# Tuning a minibinder against the ferric uptake regulation protein

Target, the bacterial ferric uptake regulation protein: MHCRRAGKQGPFWPSTGCGERMTAPRKAIFQTLQAMDGHPTVDEIFSRLRSQFPGIGLATVYRNLELLRNNGHVLAFDSGDGKLRYELRERADRPGHHHHLVCRNCHEVVDYMNFEQQELDLVKKLENHLITKYQYQIVDHDFTFYGLCPKCIKSNA

Starting minibinder: MSPGELLFEIKELLADGEVDEVIPYLKELRELIEEAIKKNAFYASQYAFYRFQIKKISEKHKFSEKAQKEIEELIKVLEEAIEALKQ

Predicted starting complex, target first:
């Protein structure tokens, strides 16, 4: 008997009878986030992962998201509805920035990316000023703007 | 792969005890950082993040002489990028 009880090599989570070395839960979660769009909640990640790895539990997903977050691979934020949303720190298809627009009413999150050099230069100047003034080694930033999305503006009108 | 995705793969290989298997990933990461420098594409904080992460890896693990040279070259590139962005 080999440790892959599903009968073939693949993404299935093997049973614990051969140990737990086939795919670490954190690796499976990272790969799932690489494949997902948007800013999924724990429940959304769990649903996607469970369809691929039926043996995984919700607590395992949450614990490993925290590990990935603490090690600098995943970002998390609360859009105001009490649910954390996750994204990879850097993705190949969206290099550079974690800048968000968040609707305070419906909690919709929009990634805004601006590739104009002027915005890059502004943030670079701000970081350099803060480093110089406060003698920090800055290792990260994010910008989140809060407002109302067009649908919610229409509702308030 | 993005620099962040390469860093994750490097850490996964190190967790599996594959110390010399990281060399191609370190080389690719350095190449991506060098490309970002040429294009003026990164903030100082991004270079500082990778320098911090690579230094932590270097302190945490024992590497072959070949892998250590790649780590040292990557740190040097990151340090030069951070210095070049100072005004």
């Amino acid at each position: 008997m080999h440790c892959r009880r599903a009968g073939k090599q693949g993404p299935f989570w093997p049973s614990t009878g051969c140990g737990e070395r086939m795919t670490a839960p954190r690796k499976a979660i990272f790969q799932t986030l690489q494949a997902m769009d948007g800013h999924p909640t724990v429940d959304e990640i769990f649903s996607r992962l469970r369809s691929q790895f039926p043996g995984i539990g919700l607590a395992t997903v949450y614990r490993n998201l925290e590990l990935l977050r603490n090690n600098g691979h995943v970002l998390a934020f609360d859009s105001g509805d009490g649910k954390l949303r996750y994204e990879l720190r850097e993705r190949a298809d969206r290099p550079g920035h974690h800048h968000h627009l968040v609707c305070r009413n419906c909690h919709e999150v929009v990634d805004y990316m601006n590739f104009e050099q002027q915005e890059l230069d502004l943030v670079k100047k701000l970081e350099n000023h803060l480093i110089t003034k406060y003698q920090y080694q800055i290792v990260d930033h994010d910008f989140t703007f809060y407002g109302l999305c067009p649908k919610c503006i229409k509702s308030n009108a | 792969m993005s620099p962040g995705e390469l860093l994750f793969e490097i850490k996964e290989l190190l967790a599996d005890g594959e110390v010399d298997e990281v060399i191609p990933y370190l080389k690719e990461l350095r190449e991506l950082i060098e490309e970002a420098i040429k294009k003026n594409a990164f903030y100082a904080s991004q270079y500082a993040f990778y320098r911090f992460q690579i230094k932590k890896i270097s302190e945490k693990h024992k590497f072959s002489e070949k892998a250590q040279k790649e780590i040292e070259e990557l740190i040097k590139v990151l340090e030069e990028a951070i210095e070049a962005l100072k005004q």

All structures and binding outcomes here were computed predictions, not assay results.

## 1. E5->Y/Y50->K

In the binder's first helix, E5 lay against target F30 and hydrogen-bonded to Q34. In its third, Y50 hydrogen-bonded to target E90.

Predicted binding after these mutations was reduced. The candidate had no reliable pose, so either lost hydrogen bond might have been responsible.

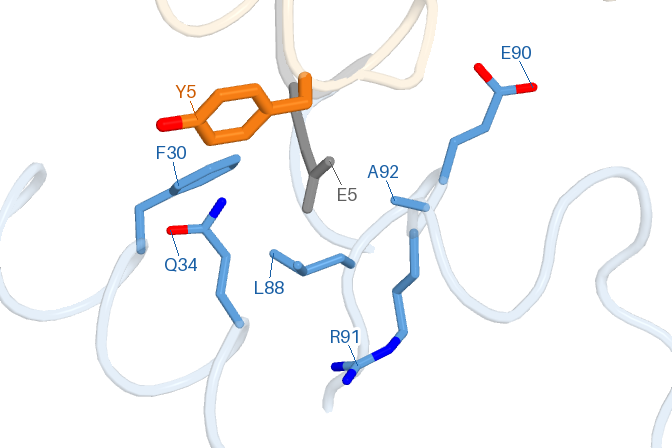
E5->Y overlaid on the parent pose near target F30, Q34 and E90, with the old side chain gray, the new orange and the target blue. Here and below, any dashes link polar atoms that lie close in one sampled model; a bond that most other predictions lack is treated as absent in the text.

## 2. E5->N/F8->L/E12->Q

Beside binder E5, F8 nestled among target R26, K27, F30, L68 and H73, while binder E12 formed a salt bridge with R26.

These mutations produced much weaker predicted binding, with no trustworthy pose. Leucine may have underfilled the ring's site, though both neighboring charges also disappeared.

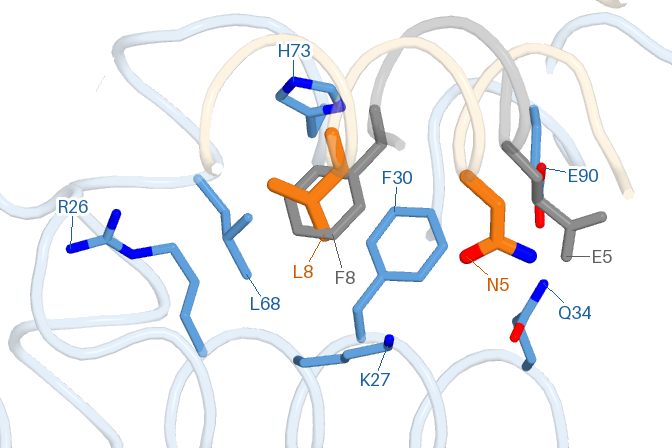
F8->L and E5->N with target R26, K27, F30, Q34, L68 and H73.

## 3. L7->Y/F42->Y

Binder L7, in the first helix, rested on target H73. The binder's loop residue F42 only grazed target E90 and K124.

Per the model, binding moved upward, and this candidate became the parent sequence. Y7 kept the H73 contact and hydrogen-bonded to the backbone of target N71, while Y42 hydrogen-bonded to E90. The two hydroxyls plausibly outweighed hydrogen bonds lost by binder K11.

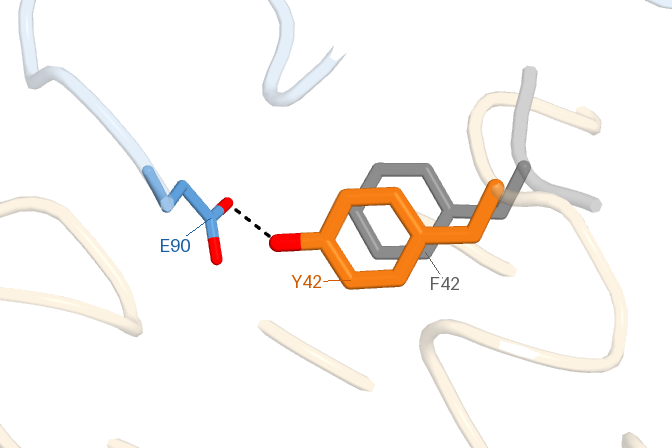
F42->Y beside target E90.

## 4. F8->Q/E18->H/Y43->W

Binder F8 still sat against target F30 and L68. In the binder's loops, E18 had no lasting contact, and Y43 lay on target H97, L120, V123 and H141.

Predicted binding was sharply reduced, and no dependable pose emerged. Polar glutamine and bulky tryptophan could each have disrupted a partly hydrophobic site.

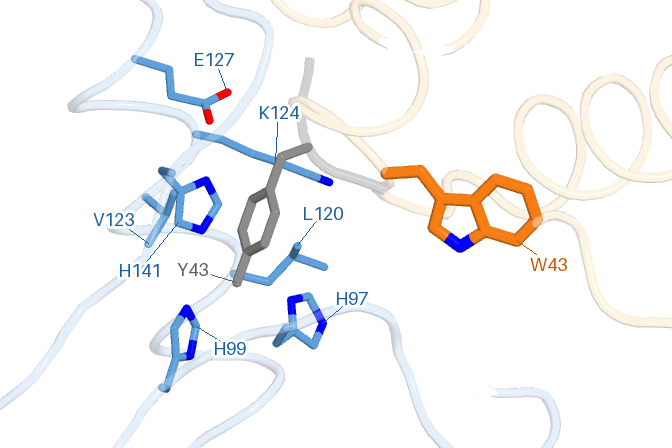
Y43->W overlaid on the parent pose among target H97, L120, V123 and H141.

## 5. E12->Q/Y42->F/L85->A

Binder E12 paired with target R26, Y42 bonded to target E90, and L85, in the fourth helix, leaned on target K124.

The result was weaker predicted binding. Q12 touched target T23, A85 made a backbone hydrogen bond to target N128, and F42 merely brushed E90. These contacts apparently did not replace the lost salt bridge, hydroxyl bond and leucine packing.

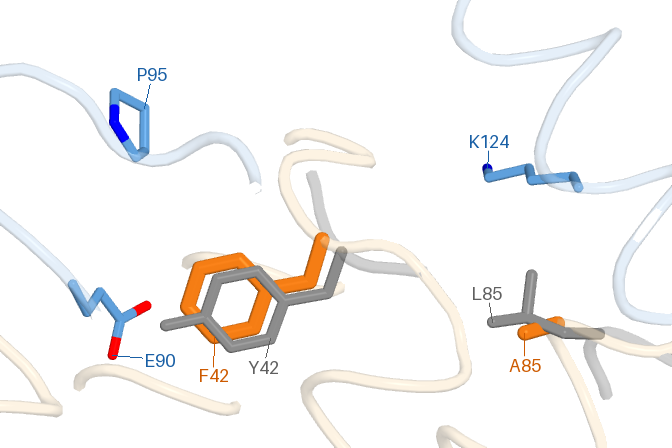
Y42->F and L85->A with target E90, P95 and K124.

## 6. E18->V/Y42->F/S45->G

Binder E18 had no steady partner, and Y42 bonded to target E90. S45, in the third helix, hydrogen-bonded to target E127 and H141 and contacted I138, V139 and D140.

Modelled binding moved downward. V18 found no partner, F42 lost the E90 bond, and G45 kept only its backbone bond to E127. Removing either hydroxyl could explain the decline; glycine also tends to loosen helices.

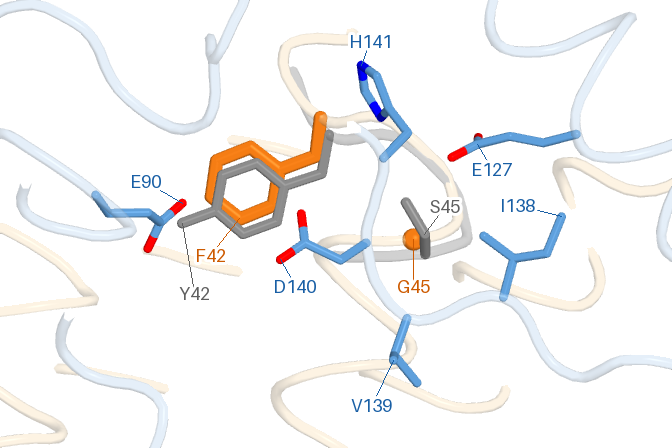
S45->G and Y42->F with target E90, E127, I138, V139, D140 and H141.

## 7. E12->M/E18->K

Binder E12 held its salt bridge to target R26, while E18 remained unengaged.

Predicted binding improved, and both mutations were carried forward. M12 lay against target T23 and K27, and K18 formed a salt bridge with target E20, which binder D16 also engaged. Nonpolar packing and a new charge pair seemingly more than repaid the lost bridge.

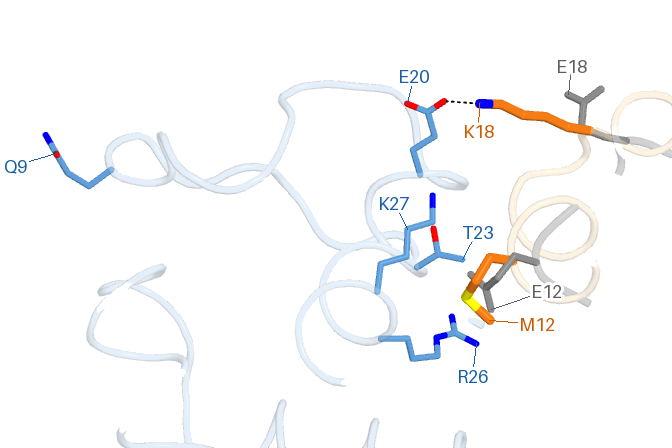
E12->M and E18->K with target E20, T23, R26 and K27.

## 8. F8->E/K11->Q/Y43->I

Binder F8 and Y43 occupied their sites around target F30 and L120, respectively. Binder K11 hydrogen-bonded to target N71 and touched H73.

These mutations yielded far weaker predicted binding and no credible pose. Placing a charge against hydrophobic residues while removing both rings was probably costly, although K11->Q may have contributed.

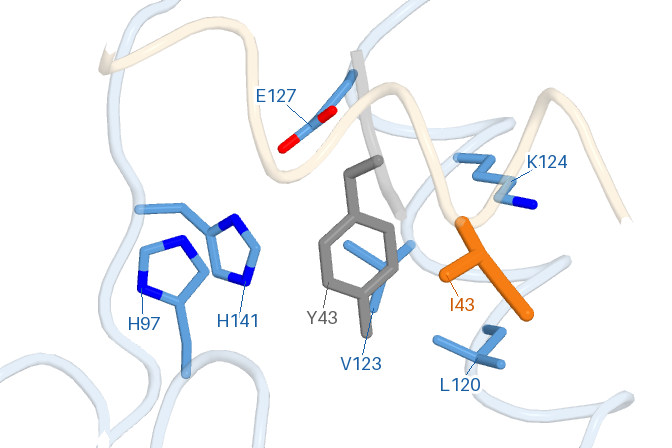
Y43->I overlaid on the parent pose among target L120, V123, K124 and H141.

## 9. G4->R/A15->M/K18->W

In the binder's first helix, G4 made a backbone hydrogen bond to target E90, and A15 skimmed target G19 and T23. Binder K18 paired with target E20.

In the model, binding dropped steeply, leaving no reliable pose. Larger side chains may have crowded the interface, and tryptophan could not keep the salt bridge.

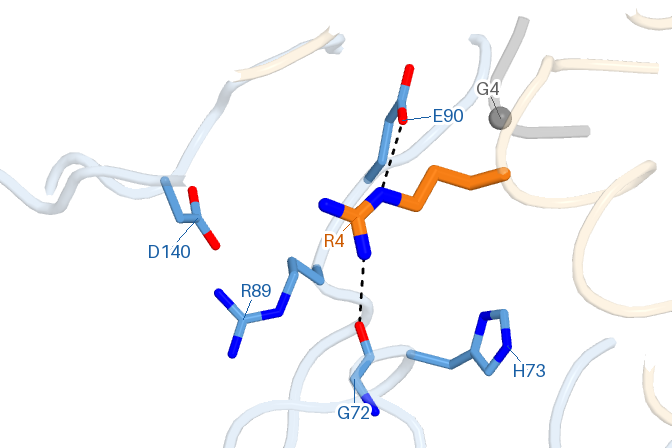
G4->R with target G72, H73, R89, E90 and D140.

## 10. A48->N

Binder A48, in the third helix, touched target V139.

Predicted binding improved, and N48 joined the parent sequence. It retained that contact and hydrogen-bonded to the backbone of target I138. With no other mutation involved, the gain belonged to asparagine, probably because its short amide reached an available backbone group.

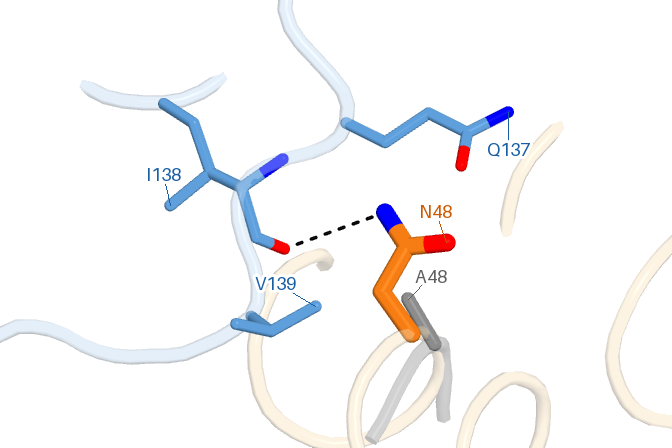
A48->N with target Q137, I138 and V139.

## 11. Q46->N

Binder Q46, in the same helix, scarcely reached target G96.

The mutation left predicted binding essentially unaltered and was not kept. N46 hydrogen-bonded to the G96 backbone, but perhaps that bond merely replaced one to water.

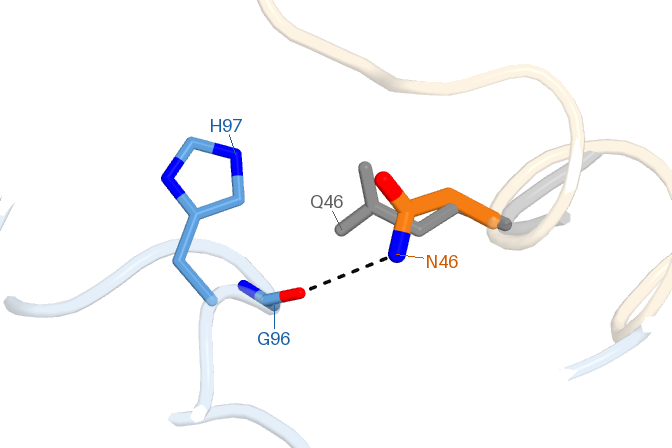
Q46->N with target G96 and H97.

## 12. S2->N/D16->E/A41->T

Near the binder's N-terminus, S2 hydrogen-bonded to the backbone of target E90. Binder D16 touched target E20, hydrogen-bonded to T23 and formed a salt bridge with K27. Binder A41, in a loop, grazed target H97 and K124.

Modelled binding moved upward, and all three mutations were retained. E16 preserved its predecessor's bonds and reached target G19, though it sat near the like-charged E20. N2 and T41 made only glancing contacts. The contacts did not clearly explain the gain.

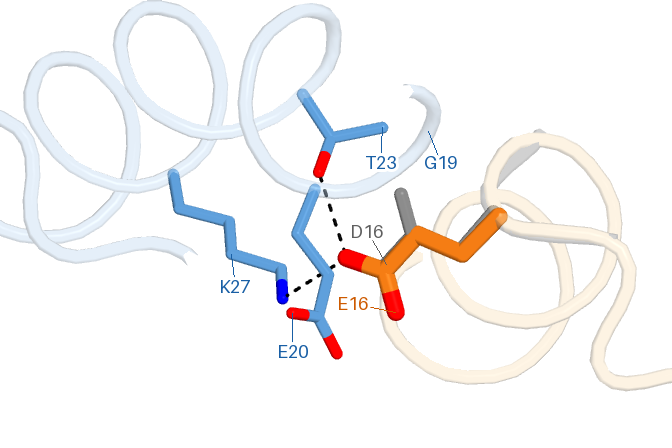
D16->E with target G19, E20, T23 and K27.

## 13. K11->R/F52->L

Binder K11 bonded to target N71 and touched H73; F52, in the third helix, had no steady contact.

Predicted binding was about unchanged, so the parent sequence stayed. R11 kept the packing without the hydrogen bond, L52 touched target V139, and binder R51 bonded to target Q137. Gains and losses may have cancelled.

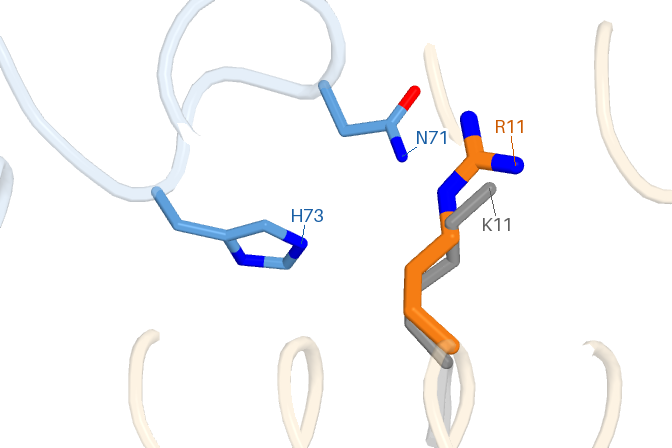
K11->R with target N71 and H73.

## 14. E5->F/A44->K

Binder E5 contacted target F30 and Q34. A44, starting the third helix, made a backbone hydrogen bond to target E127.

The pair produced much weaker predicted binding. F5 still touched F30 but lost the Q34 bond. K44 kept its backbone bond and added one to target N128, yet binder S45 lost its backbone bond to E127. Either loss could have mattered.

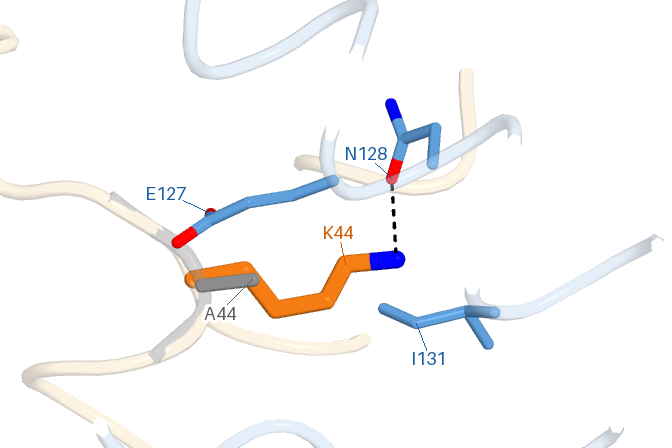
A44->K with target E127, N128 and I131.

## 15. N2->I/K86->R

At opposite ends of the binder, N2 brushed target E90, R91 and A92, and K86 brushed target N128.

Per the model, binding moved neither up nor down appreciably, and neither mutation was kept. I2 packed more closely on the same residues, while R86 remained peripheral, suggesting these terminal contacts mattered little.

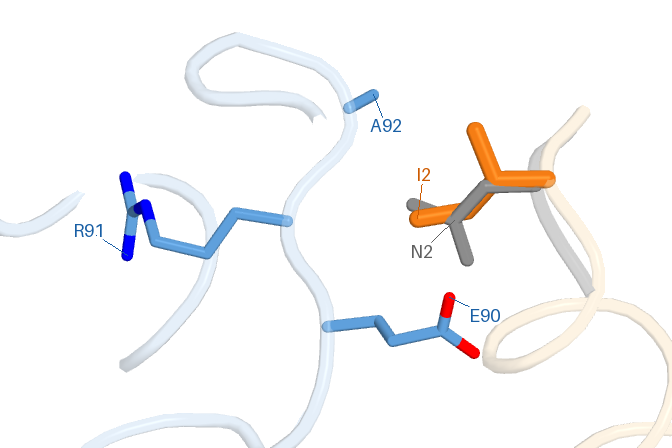
N2->I with target E90, R91 and A92.

## What this target wants from a binder

The best design was candidate 12, predicted to bind far better than the start: MNPGELYFEIKMLLAEGKVDEVIPYLKELRELIEEAIKKNTYYASQYNFYRFQIKKISEKHKFSEKAQKEIEELIKVLEEAIEALKQ

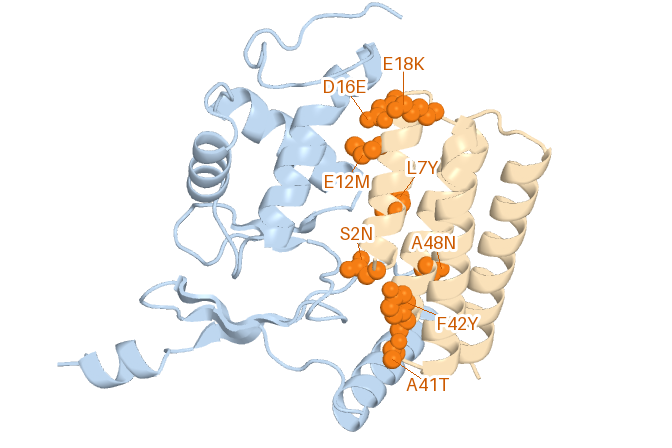
The final complex, with the target pale blue, the binder pale orange and side chains differing from the start as orange spheres.

The predictions favored two aromatic anchors: binder F8 against target F30, L68 and H73, and binder Y43 against target L120, V123 and H141. Around them, they favored hydrogen-bonding side chains: binder E5 to target Q34, Y7 to N71, Y42 to E90, S45 to E127 and N48 to the I138 backbone. Along the target's E20–K27 helix, they favored nonpolar binder M12, acidic E16 and basic K18.

The predictions argued against replacing either anchor or E5, stripping the hydroxyls from Y42 or S45, or adding bulk at binder positions 4, 15 and 44. Those warnings came from combined mutations, so individual blame remained uncertain; only N48 showed a predicted benefit on its own.